The target is a DUF4351 domain-containing protein from Archangiaceae, possibly a single domain of it, and the binder is a nanobody.

Target sequence: MRSYGEELIEQGRQQGLEQGLVRGREEGLARGRAESLLRILALRGIHVEEGARQRILDCTDVDTLDGWFDRALQATTLSEVLDGGAHASRRKDS

Starting nanobody: QVQLQESGGGLVQAGGSLRLSCAASGSISSIEVAGWYRQAPGKQREFVAISSSRVASYAGSVKGRFTISRDNAKNTVYLQMNSLEPEDTAVYYCNVLIDLDLYWGQGTQVTVSA

The two are predicted to dock like this:
């Protein structure tokens, strides 16, 4: 049977391991979404030059990646995907 | 190990409707993206429709007539095709993105007679 002090130490170690796992999972989610975006761009026939490819792969903000992903399903050019936020039309007639 | 099976194709008169289905089986976590493509004889395969859980997009020639949808409980993707025209005659292929891998179906023939 563990002593009370041994139990507190184990809880602290489990807490630290869990925080590390959460951080790693978030980075893995961003990388997975970036890879999915590149596959969709290829499927849509949108050419991705090396600089843009690296910009996508280096992005760690999943909200940005989700926005790019949604635009990739509707765009015809890479600029519409990556820069659409600066000139995106507002929905006012639908 | 994912397998796709299309169904719902066939012969239909112009103005008619068909609903294509694409059932995914095997070790499926979730369908991230689903799409429909078609190929007429002697032509290159062309985009028809694509969707995620948030958005859908269509080729201009089918917008307003075709609707992509999905039933996640059945791992099945649909293409509802209304107001069909002879120019819609083609083999229709579905594809899905699951866990970073793209899977393609074998195709189903749609023939629209005048």
């Amino acid at each position: 049977m563990r002593s009370y002090g041994e139990e507190l130490i184990e809880q602290g170690r489990q807490q630290g391991l869990e925080q590390g796992l959460v951080r790693g999972r978030e980075e893995g989610l961003a990388r997975g979404r970036a890879e999915s975006l590149l596959r969709i761009l290829a499927l849509r026939g949108i050419h991705v030059e090396e600089g843009a490819r690296q910009r996508i792969l280096d992005c760690t903000d999943v909200d940005t990646l989700d926005g790019w992903f949604d635009r990739a399903l509707q765009a015809t050019t890479l600029s519409e995907v990556l820069d659409g936020g600066a000139h995106a039309s507002r929905r006012k007639d639908s | 190990q994912v397998q796709l099976q299309e169904s719902g194709g066939g012969l239909v008169q112009a103005g008619g409707s068909l609903r294509l289905s694409c059932a995914a089986s095997g070790s499926i976590s979730s369908i991230e993206v689903a799409g429909w493509y078609r190929q007429a004889p002697g032509k290159q395969r062309e985009f028809v429709a694509i969707s995620s859980s948030r958005v859908a997009s269509y080729a201009g020639s089918v917008k307003g007539r075709f609707t992509i949808s999905r039933d996640n409980a059945k791992n099945t993707v649909y293409l509802q095709m209304n107001s069909l025209e002879p120019e819609d005659t083609a083999v229709y292929y579905c594809n899905v993105l699951i866990d970073l891998d793209l899977y393609w179906g074998q195709g189903t023939q749609v023939t629209v007679s005048a």

The site is helical, with one stretch running from Gly32 to Arg44 and another from Asp66 to Gln74. Nonpolar Ile40, Leu43, Phe69 and Leu73 lie among charged and polar residues such as Ser36, Arg39 and Asp70. Numbering is sequential along each chain, with no antibody scheme applied.

All structures and effects here come from comparing computed interfaces, and none is measured. Each design makes replacements in the reference, the best nanobody up to that point, beginning with the starting sequence.

The first design is E32F+I50Q+L102F, and it is predicted to bind more loosely than the reference. In the reference, CDR1 Glu32 hydrogen-bonds to target Ser36, CDR2 Ile50 rests against target Arg44 and Leu73, and CDR3 Leu102 grazes target Leu43. The variant has no reliable placement. Losing a hydrogen-bonding group, making a nonpolar contact polar or adding bulk could each be responsible.

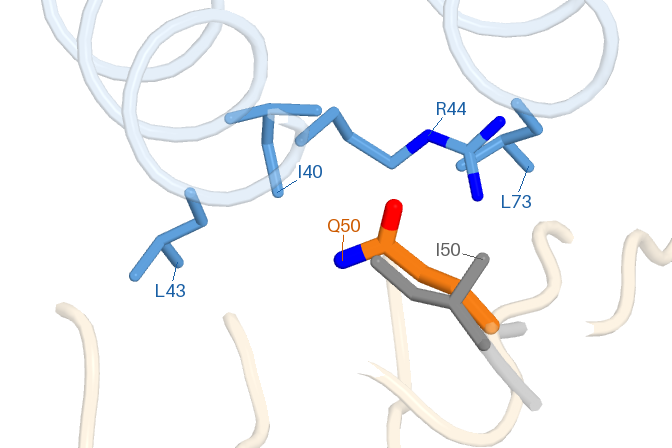
I50Q with target Ile40, Leu43, Arg44 and Leu73, showing the old side chain in gray, the new one in orange and target residues in blue. The close-ups each come from a single predicted structure, whose polar contacts are dashed; only those that persist from model to model count as bonds in the text.

With S52I installed, the nanobody is expected to be a far inferior binder. CDR2 Ser52 only brushes target Phe69, Asp70 and Leu73, and isoleucine leaves the binding mode uncertain. The nonpolar neighbors might seem to invite a larger side chain, but there may be no room for one.

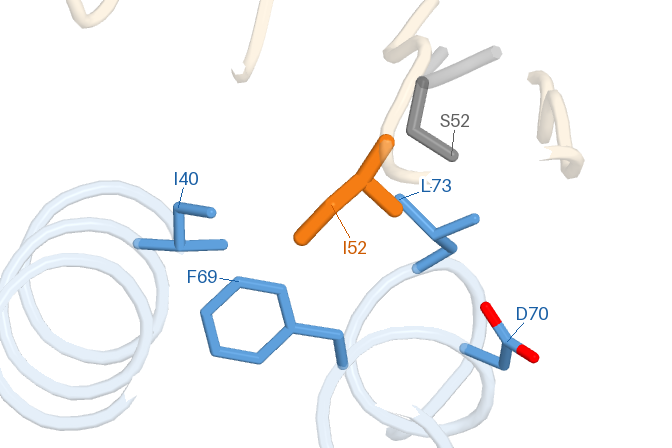
S52I with target Ile40, Phe69, Asp70 and Leu73.

The design bearing A56L performs like the reference in the prediction. CDR2 Ala56 skims target Gln74, while leucine makes no lasting contact, suggesting an exposed position. Elsewhere, binder Glu32 gains a salt bridge to target Arg33 and binder Val55 reaches Gln74, but binder Leu97 and Leu100 lose packing. The reference is unchanged.

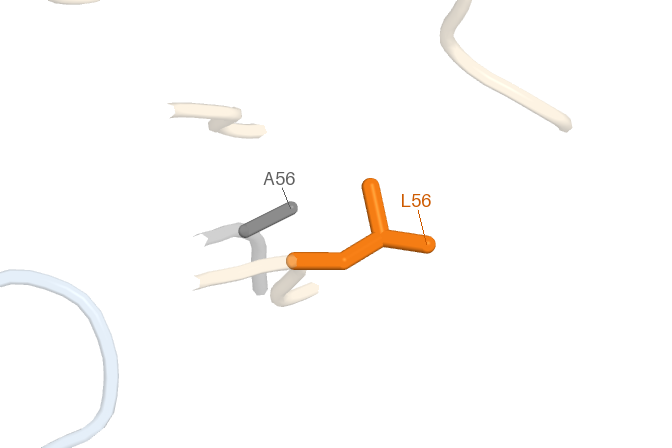
A56L, with no target residue near enough to draw.

Next is S52W, which gives a much looser predicted binder. Serine's light touch on target Phe69, Asp70 and Leu73 gives way to a complex that cannot be modelled with confidence. Both a branched and an aromatic replacement fare badly at this CDR2 position, so its small size, or perhaps its hydroxyl, appears to matter.

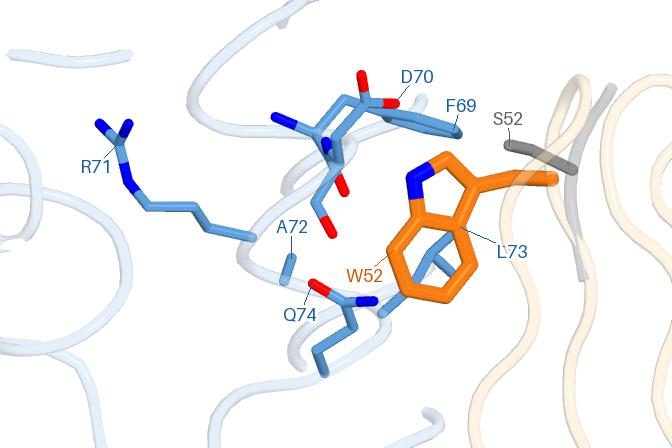
S52W laid onto the reference pose, with target Phe69, Asp70, Arg71, Ala72, Leu73 and Gln74.

With V33T in place, the model predicts a superior binder. CDR1 Val33 packs against target Ile40 and Phe69, and threonine keeps both while also touching Leu73. Framework Tyr37 of the binder gains a hydrogen bond to the backbone of target Leu43. Threonine has nearly the shape of valine and its hydroxyl shows no bond to the target, so the benefit may come from subtly better seating. V33T joins the reference.

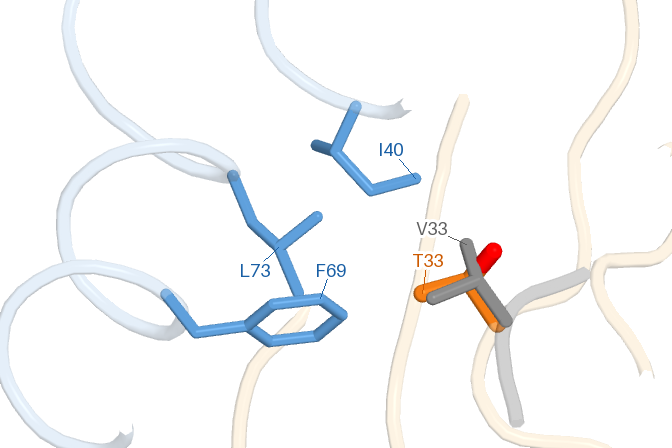
V33T with target Ile40, Phe69 and Leu73.

The nanobody carrying L100H is computed to outperform the reference by a wide margin. CDR3 Leu100 lies against target Gly32, Glu35 and Ser36, with its backbone hydrogen-bonded to Arg39. Histidine keeps that bond and the Gly32 packing, and adds hydrogen bonds to the Gly32 backbone and to Ser36. Binder Asp101 also forms a salt bridge with Arg39. Glycine leaves the helix backbone accessible, which probably suits a flat, polar ring better than leucine. L100H is carried forward.

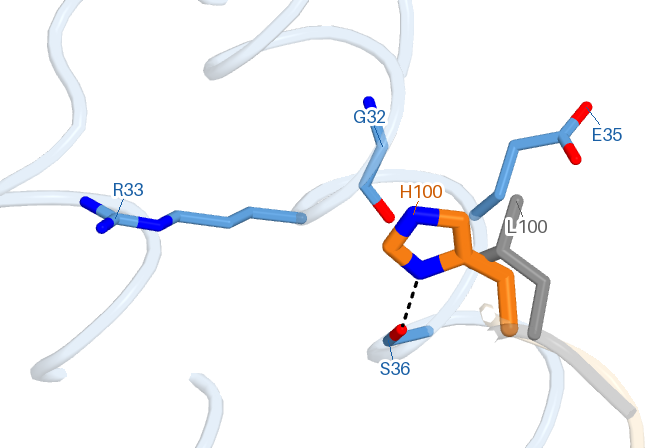
L100H with target Gly32, Arg33, Glu35 and Ser36.

The combination I50F+S51T+L102I yields a far looser predicted binder. In CDR2, Phe50 adds target Leu43 to isoleucine's contacts with Arg44 and Leu73, while Thr51, like serine, hardly meets Leu73. In CDR3, Ile102 keeps leucine's contact with target Leu43 and adds Arg39. The backbone of binder Ala56 even gains a hydrogen bond to target Gln74. These added contacts do not explain the decline, and the reference stands.

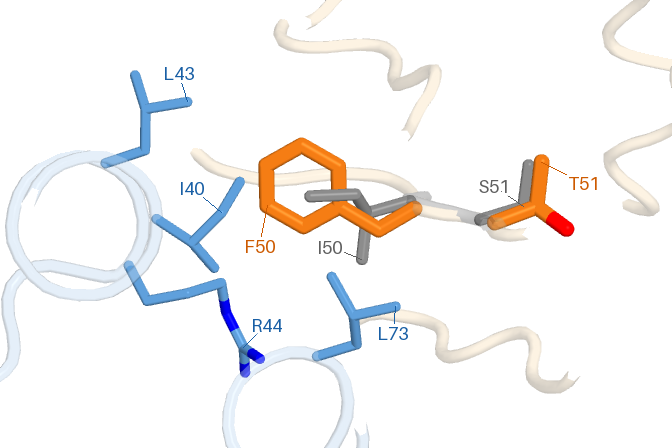
I50F+S51T with target Ile40, Leu43, Arg44 and Leu73.

With A56T+S57N+D101Q installed, the nanobody is expected to prove superior. In CDR2, Thr56 gives up alanine's faint contact with target Gln74, and Asn57 repeats serine's role, hydrogen-bonding to the backbone of target Leu73 and leaning on Gln74. In CDR3, Gln101 trades the salt bridge with target Arg39 for a glancing contact. Binder Ile50 also loses target Arg44. Nothing here accounts for the gain or singles out a replacement, though the salt bridge seems dispensable in this setting. All three enter the reference.

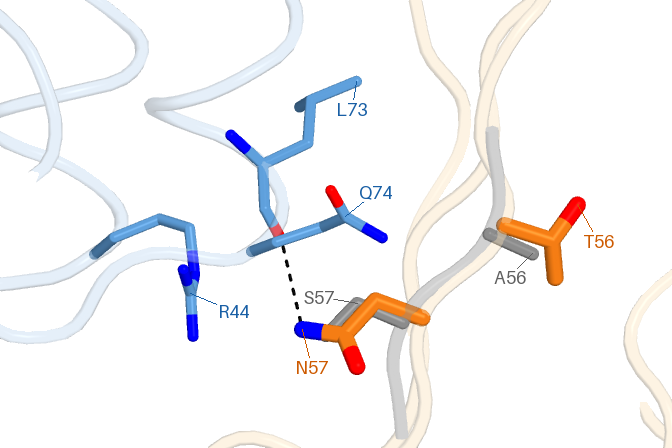
S57N+A56T with target Arg44, Leu73 and Gln74.

The design bearing R54M falls far short of the reference in predicted binding. CDR2 Arg54 lies along target Asp70 and forms a salt bridge with it, whereas the methionine variant finds no dependable pose. Methionine offers a long, flexible chain without the charge, which suggests that the charge pair helps position the loop.

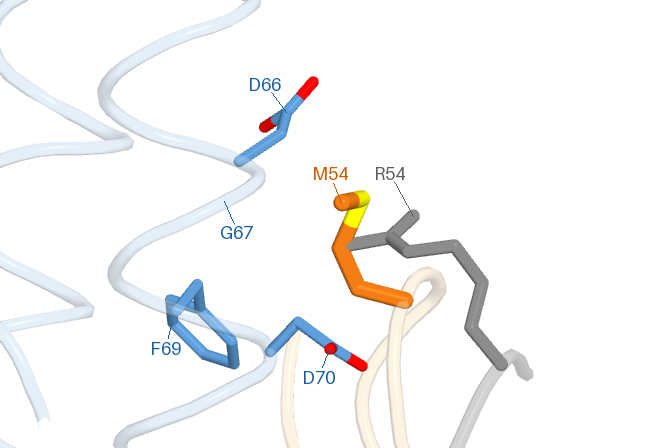
R54M with target Asp66, Gly67, Phe69 and Asp70.

The replacements T33I+L97Y+L102A give a much looser binder in the model. CDR1 Thr33 and CDR3 Leu97 share target Ile40 and Phe69, with Leu97 also reaching Ser36 and Arg39, while CDR3 Leu102 covers target Leu43. The variant's placement is unresolved. Enlarging both residues over the same patch may crowd it, and alanine may leave Leu43 less covered, but the effects cannot be separated.

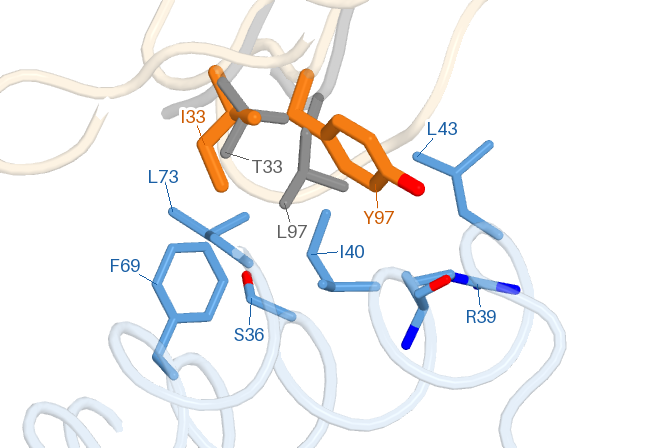
L97Y+T33I laid onto the reference pose, with target Ser36, Arg39, Ile40, Leu43, Phe69 and Leu73.

With I50L in place, the prediction is an equivalent binder. CDR2 Ile50 now touches only target Leu73, and leucine extends to Leu43 and Arg44 as well. The position apparently accepts either aliphatic shape, with no advantage from the wider reach. Ile50 stays.

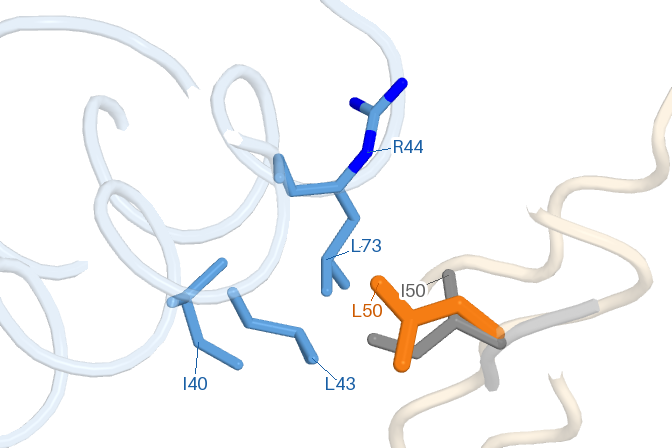
I50L with target Ile40, Leu43, Arg44 and Leu73.

The nanobody carrying V55P+H100L+Q101D is predicted to underperform the reference severely. CDR2 Val55 normally sits against target Asp70, Leu73 and Gln74. In CDR3, His100 bonds to target Gly32 and Ser36, and Gln101 just reaches Arg39. No trustworthy pose remains. Restoring leucine removes the ring's hydrogen bonding, but Leu100 and Asp101 coexist in earlier, well-defined complexes, so proline may also contribute by distorting CDR2.

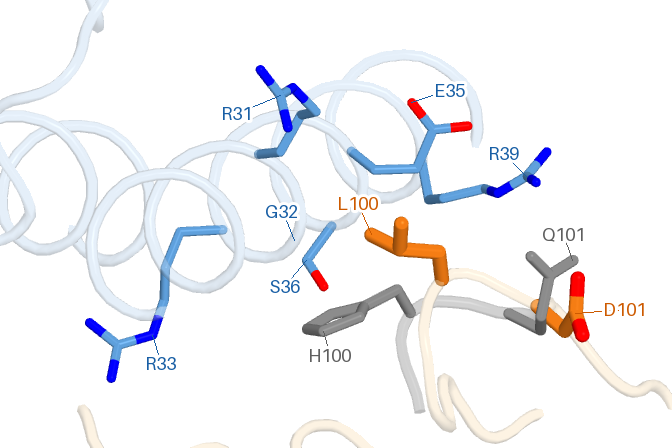
H100L+Q101D laid onto the reference pose, with target Arg31, Gly32, Arg33, Glu35, Ser36 and Arg39.

The replacement under evaluation is N57Y, and the resulting binder is computed to be far looser. CDR2 Asn57 hydrogen-bonds to the backbone of target Leu73 and rests on Gln74, while tyrosine leaves the model unsure of the complex. Serine and asparagine both make this bond at short range, and tyrosine probably holds its hydroxyl too far out on too bulky a ring.

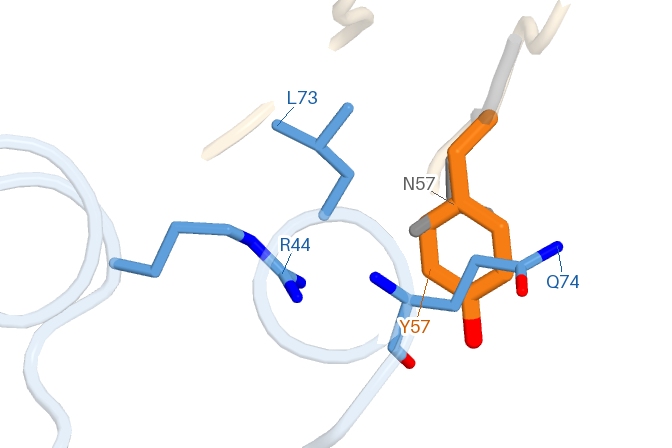
N57Y laid onto the reference pose, with target Arg44, Leu73 and Gln74.

With R54Y installed, a markedly inferior binder is predicted. Arginine's packing and salt bridge with target Asp70 are again removed from CDR2, and no convincing pose emerges. Tyrosine can donate a hydrogen bond, yet it fares as badly as methionine, strengthening the inference that Asp70 needs a positive partner.

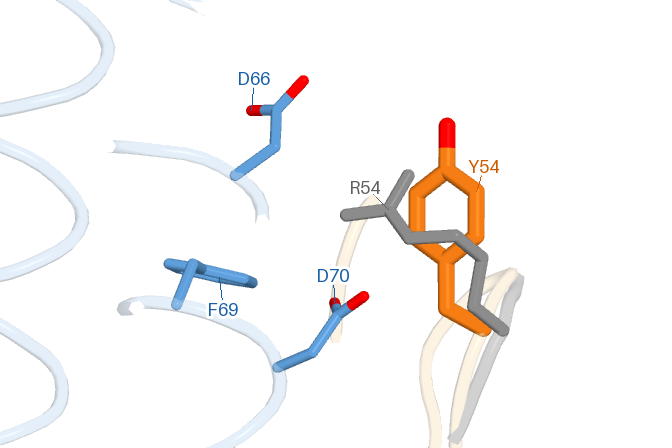
R54Y laid onto the reference pose, with target Asp66, Phe69 and Asp70.

The design bearing L102I alone matches the reference in the model. At this CDR3 position, leucine contacts target Leu43 and isoleucine contacts Arg39 instead, apparently an even exchange. This points to I50F or S51T as the likelier cause of the earlier decline with I50F+S51T+L102I, although the background has since changed. Leu102 is retained.

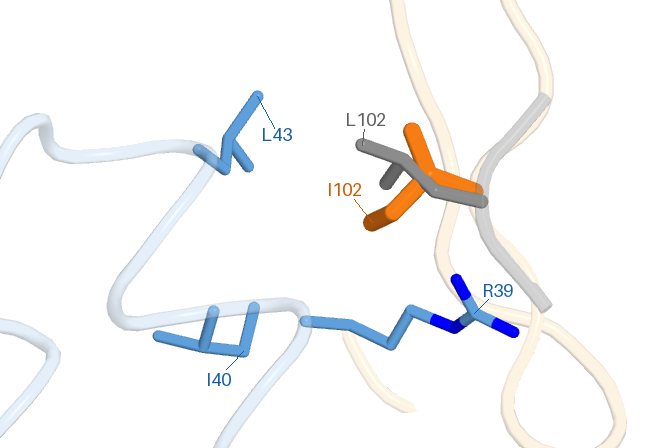
L102I with target Arg39, Ile40 and Leu43.

The design with L97Q is expected to bind much more loosely than the reference. CDR3 Leu97 nestles among target Ser36, Arg39, Ile40 and Phe69, and with glutamine the nanobody has no well-defined position. The side chains are similar in size, so the likely cost is burying a polar amide against Ile40 and Phe69.

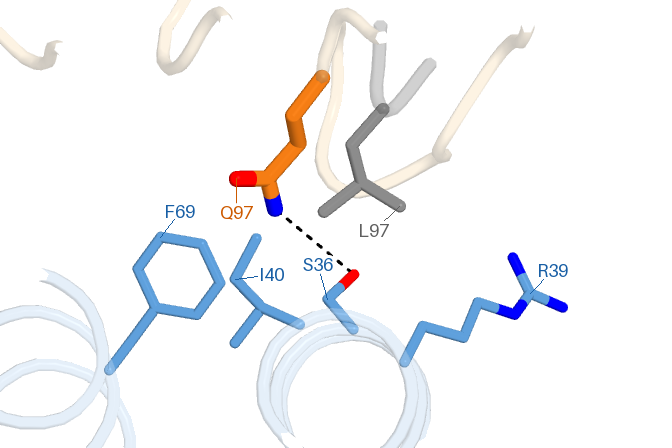
L97Q with target Ser36, Arg39, Ile40 and Phe69.

The best design overall is V33T+A56T+S57N+L100H+D101Q. It is predicted to bind far better than the starting nanobody, with a confidently modelled interface.

Final nanobody: QVQLQESGGGLVQAGGSLRLSCAASGSISSIETAGWYRQAPGKQREFVAISSSRVTNYAGSVKGRFTISRDNAKNTVYLQMNSLEPEDTAVYYCNVLIDHQLYWGQGTQVTVSA

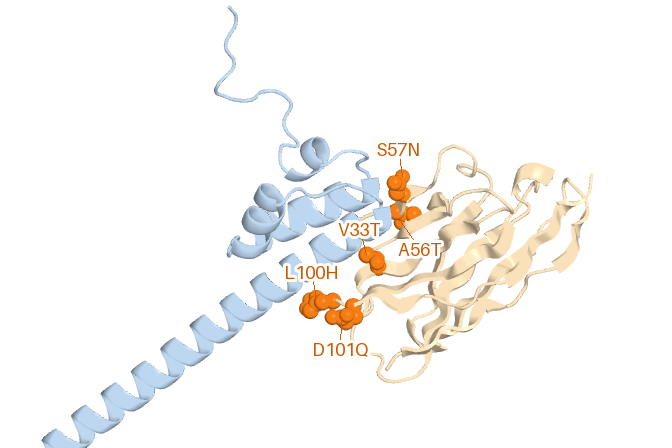
The whole final complex, with the target in pale blue, the binder in pale orange and side chains that differ from the start as orange spheres.

The predictions favor a compact nonpolar center held between specific polar contacts. Target Ile40 and Phe69 are best met by leucine at binder position 97 and threonine at 33. Target Leu73 takes aliphatic side chains at binder positions 50 and 55, with isoleucine and leucine equivalent at 50. Target Leu43 is covered by binder Tyr37, Asn95, Leu102 and Trp104, and position 102 also tolerates isoleucine.

Around that center, the models favor histidine at binder position 100 to bond with target Gly32 and Ser36, arginine at 54 to pair with target Asp70, and a short polar side chain at 57 for the backbone of target Leu73. Binder Glu32 keeps its bond to target Ser36, though it is never tested alone. Binder position 56 appears permissive, and 101 does not seem to need a charge.

The predictions argue against enlarging binder Ser52, neutralizing Arg54, putting a large aromatic ring at 57 or making 97 polar. Proline at 55, phenylalanine at 50 and tyrosine at 97 are suspect, but appear only in combinations. Extra contact alone is a poor guide on this surface, and the clearest predicted gain comes from giving the target's exposed polar groups a hydrogen-bonding partner.